User: A tryptophan stands out as the only aromatic residue in a mostly helical site on the target, a homeodomain-like domain-containing protein from Streptomycetaceae.

The target sequence is: MGDEEVQRVSDALEAVEQIADREERVRAKSRIMANQVQRNKVWSRERTELIRELWDNGNGLSYRQIADRLSIKLSTVQDAFRDYRGSGSHRPKATKPEET

The starting design, a 65-residue minibinder, is: SPKQRRLDELHAQLLVAFNEFAQGLSDAKNAGDDREGKKAASYAIHDASTAMSRVADQIEAVERS

The two are predicted to dock like this:
């Protein structure tokens, strides 16, 4: 359950919508959006690190198990490996376009 | 200017993605103990966060051009 912080953020965004003064409301939203863009970069990096740790170079969870564990789409898990090189065990060989 | 028009479009896209993020947080709050509702909200939050980052990167790229 444990999403008290999510509830607090939702409540805070609703409070910003209730600011009566239009200029004050727009300024608050602009600051929040700028801050959230930066925060999303940190959150995305942290999520990618966890996805890769759970994968454990093929020795851990499957992509689908990770998606289910973290409640994210399979495509989000796949995106975490777009430019990943690994840091240990070689993953099982994928199909290559070239044959020997 | 064409550059400013592109920036205006991207900022509009950023606002849309942020509103989707805010809606996801609200849906998570309103789902309560509904496990499937919490899962759907989680998907929406993550998709919106990813979209915000992508649009923000595009804005930075246009500003540098």
């Amino acid at each position: 359950m444990g999403d008290e912080e999510v509830q607090r953020v939702s409540d805070a965004l609703e409070a910003v919508e209730q600011i009566a003064d239009r200029e004050e409301r727009v300024r608050a939203k602009s600051r929040i959006m700028a801050n959230q863009v930066q925060r999303n970069k940190v959150w995305s990096r942290e999520r990618t690190e966890l996805i890769r740790e759970l994968w454990d170079n093929g020795n851990g969870l499957s992509y689908r198990q990770i998606a289910d564990r973290l409640s994210i789409k399979l495509s989000t898990v796949q995106d975490a490996f777009r430019d990943y090189r690994g840091s240990g065990s070689h993953r099982p060989k994928a199909t290559k376009p070239e044959e020997t | 200017s064409p550059k400013q028009r592109r920036l205006d479009e991207l900022h509009a896209q950023l606002l849309v993605a942020f509103n989707e993020f805010a809606q996801g947080l609200s849906d998570a709050k309103n789902a309560g103990d509904d496990r499937e509702g919490k899962k759907a909200a989680s998907y929406a939050i993550h998709d919106a966060s990813t979209a915000m980052s992508r649009v923000a990167d595009q804005i930075e790229a246009v500003e540098r051009s």

How do they fit together?

Advisor: All structures and binding effects here are computed, not measured. The binder's first helix lays L14, L15, F18 and F21 against a target patch that includes M33, Q36, V37 and that tryptophan, W43. Its second helix meets the target's N40, K41 and R47 and the loop from S71 to K73.

User: Suppose the first trial swaps in D33Y. Is that an upgrade for binding?

Advisor: No, the prediction is more of a wash. Position 33 lies in a binder loop, where neither aspartate nor tyrosine keeps a steady contact with the target. Binder H46 shifts from target I72 to T76, with no evident benefit. The starting design stays.

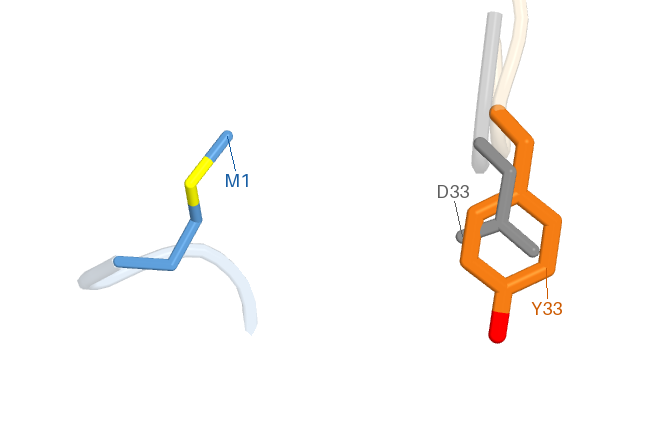
D33Y is shown with target M1, with the old side chain gray, the new one orange and the target residue blue. Throughout, dashed lines are the polar contacts of just the one model drawn; only those that persist from model to model count as bonds in the text.

User: Evaluate K29Y: better binder, worse binder, or equivalent?

Advisor: A worse binder, as predicted. K29, on the binder's first helix, rests against target Q7 and S10 and forms salt bridges with D11 and E14. The tyrosine variant cannot be placed reliably, but losing a positive charge beside those acids is a likely cost.

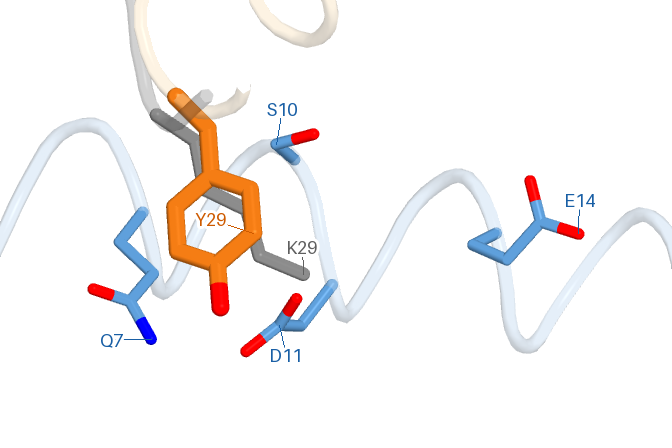
K29Y is shown with target Q7, S10, D11 and E14.

User: True or false: compared with the best design so far, L14T changes binding very little.

Advisor: False; predicted binding deteriorates. L14, on the binder's first helix, lies against the target's hydrophobic M33 and V37. Threonine's placement is uncertain, though a shorter, more polar side chain probably covers that patch less well.

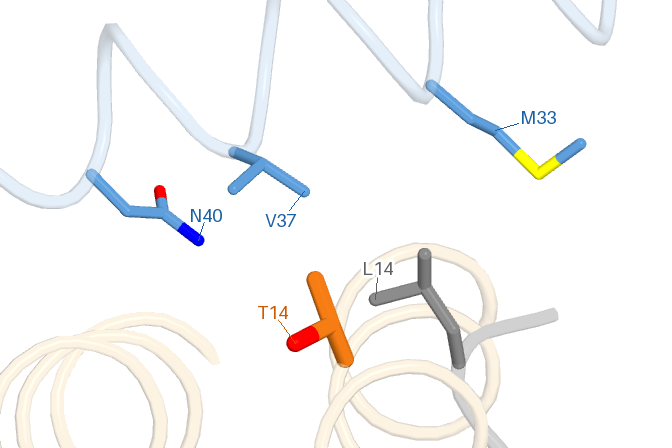
L14T appears with target M33, V37 and N40.

User: Would swapping in S53I be an upgrade?

Advisor: Yes, a large predicted upgrade. Serine at this position on the binder's second helix only grazes target N40, whereas isoleucine sits against both N40 and K41. Even polar residues have carbon-rich stretches, and the larger hydrophobic side chain plausibly fills the space over them. Elsewhere, binder S49 gains packing against target N40, and binder H46 trades target I72 for T76. S53I is carried forward.

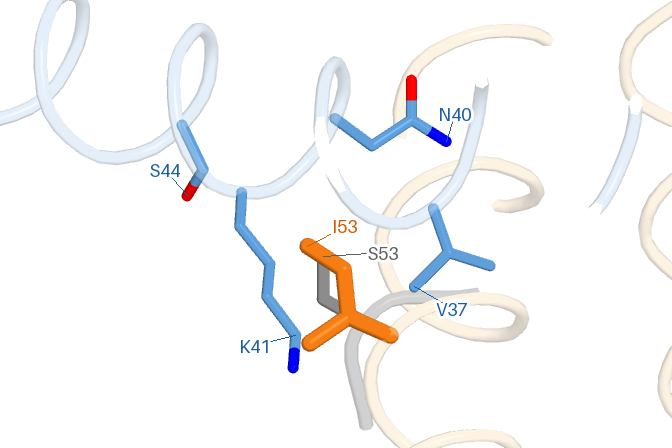
S53I is shown with target V37, N40, K41 and S44.

User: On that new background, is F21I better, worse, or equivalent?

Advisor: Far worse in predicted binding. The ring of F21, on the binder's first helix, lies against target Q36. No dependable arrangement emerges with isoleucine, which suggests that a branched hydrophobic group cannot stand in for the broad, flat ring.

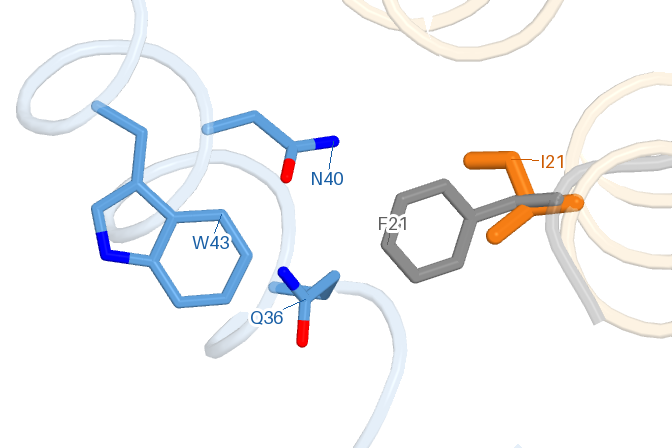
The F21I variant is laid onto the earlier design's pose, with target Q36, N40 and W43.

User: True or false: L15F makes very little difference to binding.

Advisor: False; modelled binding weakens. Leucine and phenylalanine both reach target M33 from the binder's first helix, so the contacts do not explain the loss. The ring may simply be an awkward size for this spot.

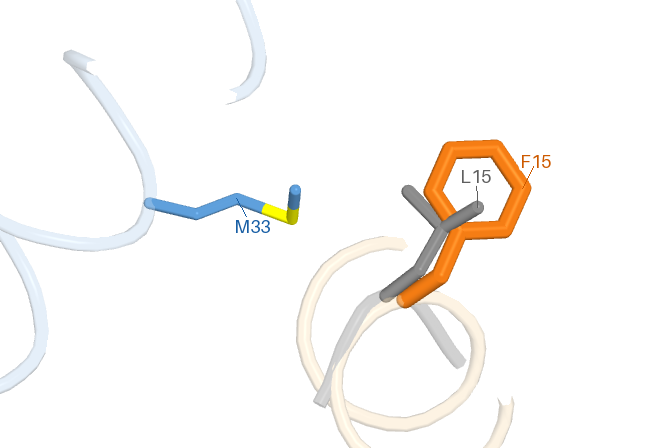
L15F appears with target M33.

User: Suppose F18V and D57T go in together. Is that an upgrade?

Advisor: No, a steep predicted downgrade. F18, on the binder's first helix, nestles against target L13, I32 and M33, while D57, on its second, forms a salt bridge with target K41. The variant has no trustworthy placement. Valine has less reach and threonine lacks the charge, so either change could be responsible.

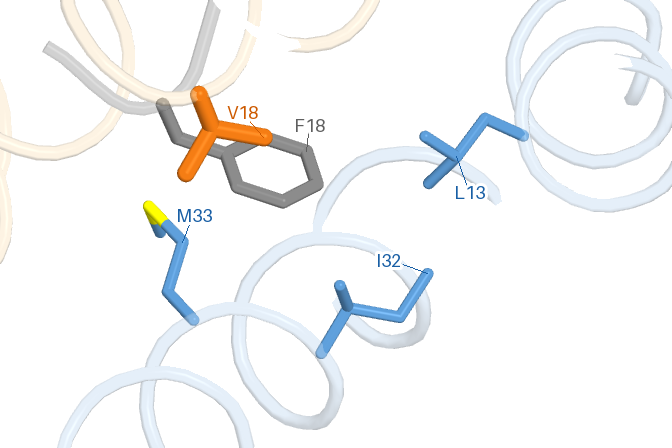
F18V is shown with target L13, I32 and M33.

User: Evaluate S26N with A56I: better, worse, or equivalent?

Advisor: A much worse binder, by prediction. S26, on the binder's first helix, only brushes target S10, and A56, on its second, sits against target V37. Where the replacements lie is unresolved. Isoleucine may crowd a space that suits a methyl group, but this trial does not separate the changes.

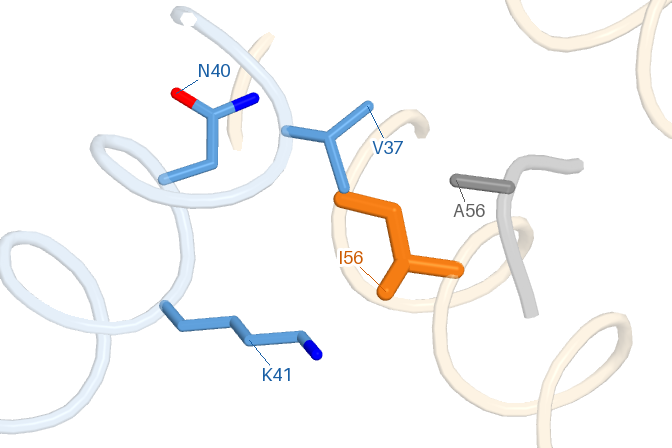
A56I appears with target V37, N40 and K41.

User: True or false: H46T plus I53Y leaves binding much as it is.

Advisor: False; computed binding deteriorates. Both positions are on the binder's second helix. H46 lies against target R47 and T76 and hydrogen-bonds to them, while threonine hardly reaches either. Binder Y53 keeps the contacts with target N40 and K41 and adds a hydrogen bond to S44. Losing the histidine may outweigh that addition, or tyrosine may itself fit less well.

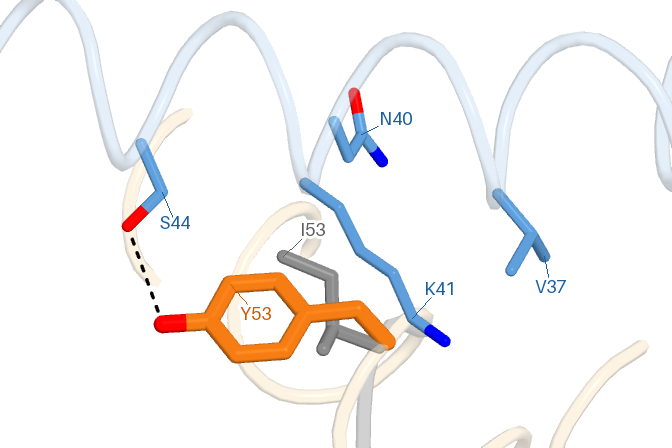
I53Y is shown with target V37, N40, K41 and S44.

User: If someone swaps in M52G, is that an upgrade?

Advisor: No, a large downgrade is predicted. M52, on the binder's second helix, covers target Q36 and V37, and the glycine variant finds no clear binding position. Glycine removes the side chain and tends to loosen helices, and both effects could contribute.

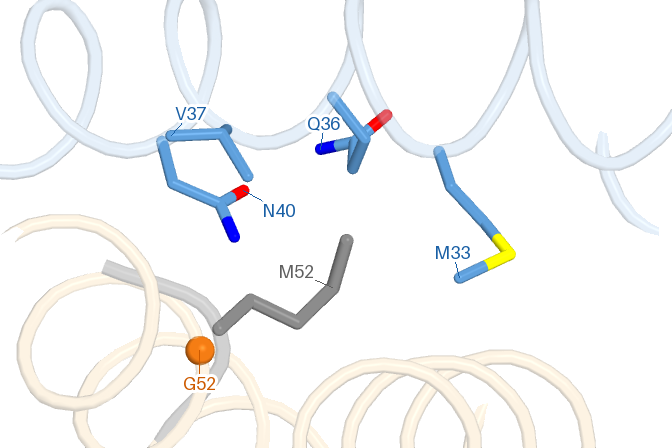
M52G appears with target M33, Q36, V37 and N40.

User: How does K39Y with H46Y rate: better, worse, or equivalent?

Advisor: Far worse in modelled binding. On the binder's second helix, K39 only skims target D68, while H46 hydrogen-bonds to target R47 and T76. Neither tyrosine can be located with confidence. Both trials replacing H46 lose ground, which hints that histidine suits the spot, though each includes another change.

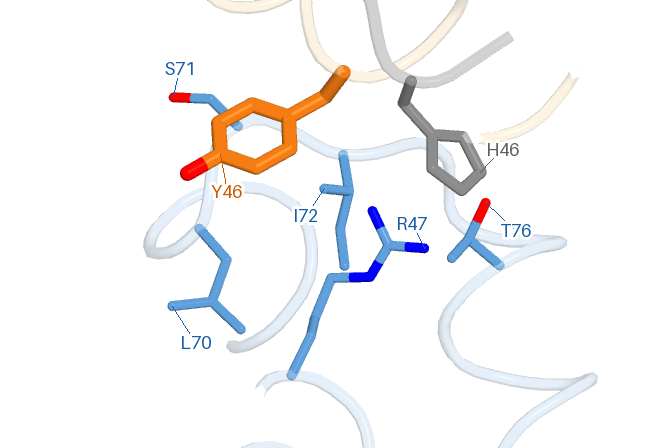
H46Y is shown with target R47, L70, S71, I72 and T76.

User: True or false: N19I changes binding very little.

Advisor: False; predicted binding deteriorates sharply. N19, on the binder's first helix, has no lasting contact with the target, and the variant yields no reliable complex. The contacts leave this result unexplained.

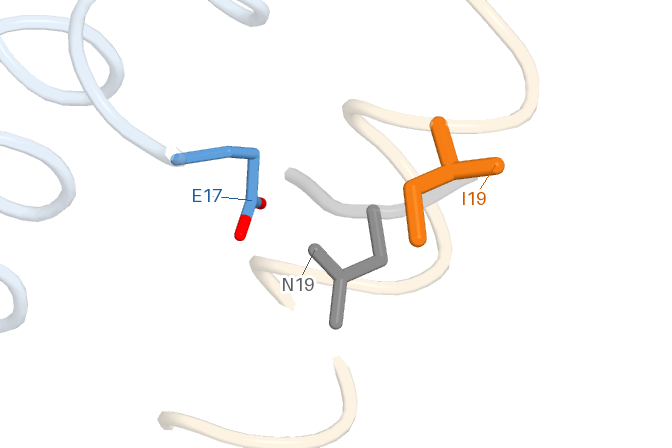
N19I appears with target E17.

User: Suppose K29Y goes in now that the binder carries I53. Is that an upgrade?

Advisor: No, it is again a predicted downgrade. Here the lysine touches target Q7 and forms a salt bridge with D11. Tyrosine lies against target D3 and Q7 and hydrogen-bonds to Q7, while binder L25 picks up target V6. These additions apparently fail to repay the lost charge pairing.

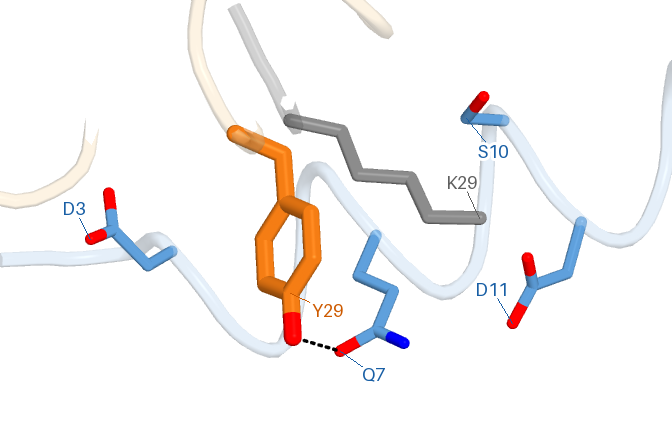
K29Y is shown with target D3, Q7, S10 and D11.

User: Evaluate T50D: better binder, worse binder, or equivalent?

Advisor: A far better binder, as predicted. T50, on the binder's second helix, hydrogen-bonds to target R47 in the starting design but has no steady partner in the best design so far. Aspartate forms a salt bridge with that arginine, and the complementary charge likely drives the gain. Binder H46 moves from target T76 back to I72, and binder M52 loses target V37. T50D is kept alongside S53I.

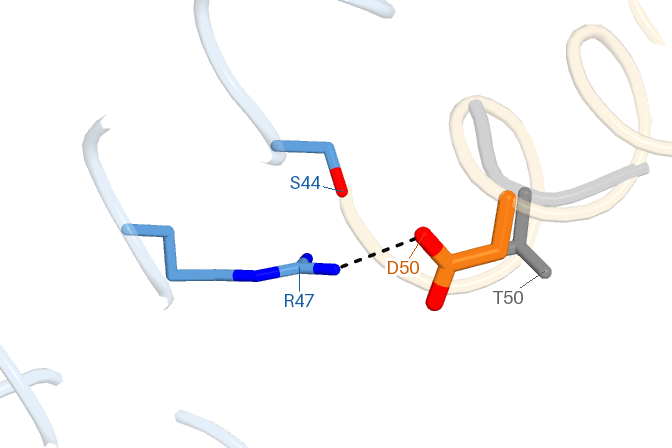
T50D appears with target S44 and R47.

User: True or false: against that design, D50N changes binding very little.

Advisor: False; expected binding weakens. Asparagine is about the size of aspartate but neutral, and the salt bridge with target R47 fades to a glancing touch. Binder H46 settles against that arginine without making up the loss. This close comparison points to charge as what matters at binder position 50.

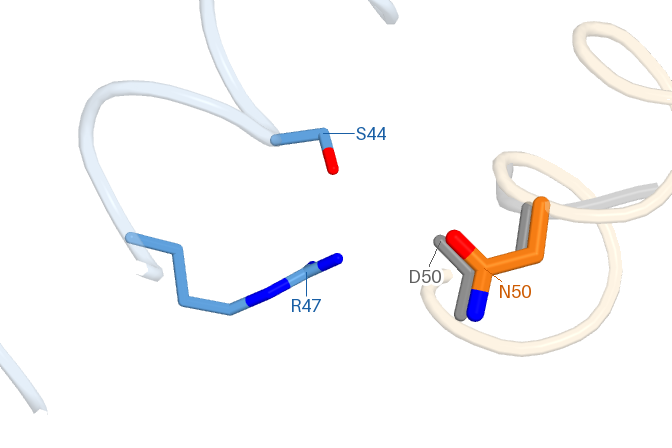
D50N is shown with target S44 and R47.

User: Would K29R together with A56Q be an upgrade?

Advisor: No, a large computed downgrade. Arginine keeps lysine's contact with target Q7 and its salt bridge with D11, and glutamine touches target V37 as alanine does, so the contacts offer no explanation. Both trials that enlarge binder A56 fare badly, which suggests limited room, but neither isolates that position.

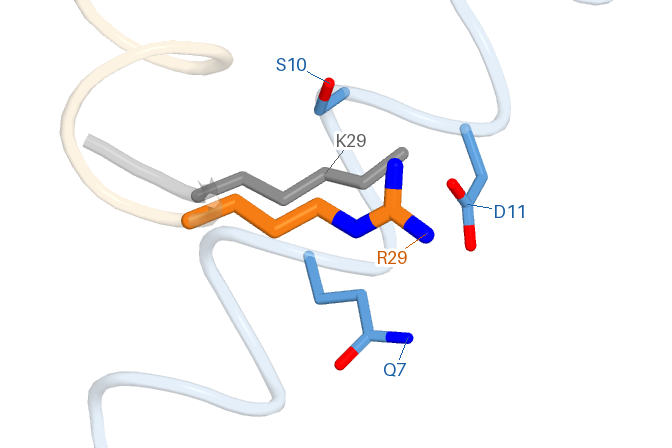
K29R appears with target Q7, S10 and D11.

User: Evaluate L15T with S49A: better, worse, or equivalent?

Advisor: A better binder, by prediction. Threonine gives up most of leucine's contact with target M33. On the binder's second helix, alanine loses serine's hydrogen bond to target N40 but still rests against it, and binder M52 regains target V37. Alanine favors helices and may let this one seat better, although neither change can take the credit alone. Both are carried forward.

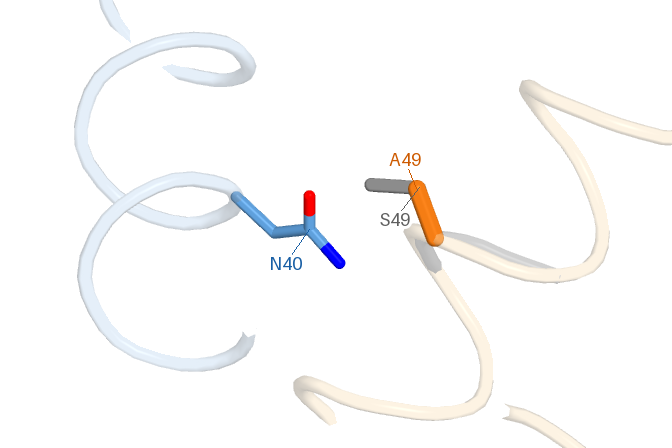
S49A is shown with target N40.

User: True or false: A49T plus D50W changes binding very little.

Advisor: False; predicted binding falls steeply. Binder A49 sits against target N40 and binder D50 pairs with target R47, whereas the variant's placement is uncertain. Tryptophan removes the charge and adds bulk, and branched threonine suits a helix less well than alanine. Either could hurt, and neither is kept.

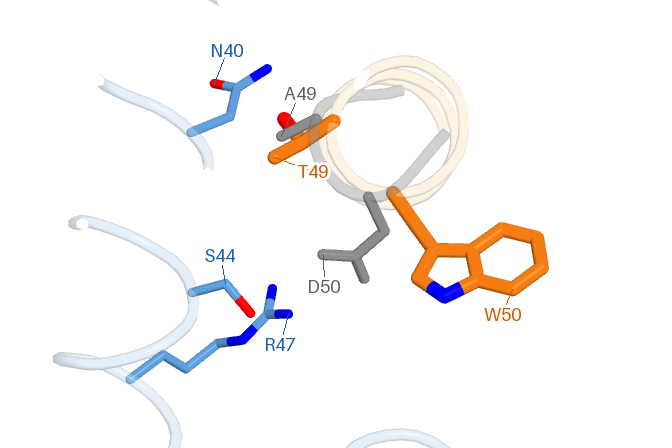
D50W and A49T appear with target N40, S44 and R47.

User: Which design ranks best overall?

Advisor: The one carrying L15T, S49A, T50D and S53I. Its predicted binding is far better than the starting design's, and its interface is modelled with confidence.

Its sequence is: SPKQRRLDELHAQLTVAFNEFAQGLSDAKNAGDDREGKKAASYAIHDAADAMIRVADQIEAVERS

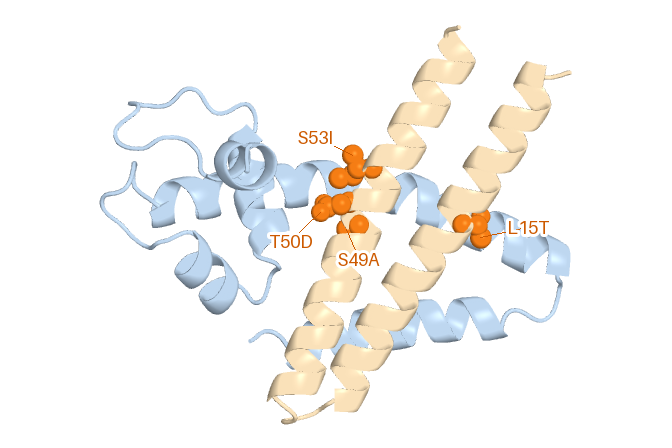
The whole final complex shows the target in pale blue and the binder in pale orange, with the side chains changed by L15T, S49A, T50D and S53I as orange spheres.

User: What does this target want from a binder?

Advisor: The predictions most clearly favor isoleucine at binder position 53, against target N40 and K41, and a negative charge at 50, facing target R47. On the binder's first helix they favor keeping leucine at 14, an aromatic ring at 21 over target Q36, and lysine at 29 opposite target D11. On the second, they favor methionine at 52 across target Q36 and V37.

Paired changes give more tentative support to the binder's large hydrophobic F18, hydrogen-bonding H46, small A49 and A56, and acidic D57. In the final model, binder S42 and Y43 also hold the target's loop, and binder K38, D47 and E60 pair with target D3, K73 and K41 respectively, though no trial tests them.

The predictions disfavor removing the charge at binder position 29 or 50, trimming the hydrophobic side chains at 14, 21 or 52, and putting phenylalanine at 15 or isoleucine at 19. Overall, they favor close-fitting nonpolar side chains along the target's helix from I32 to K41, with complementary charges around them.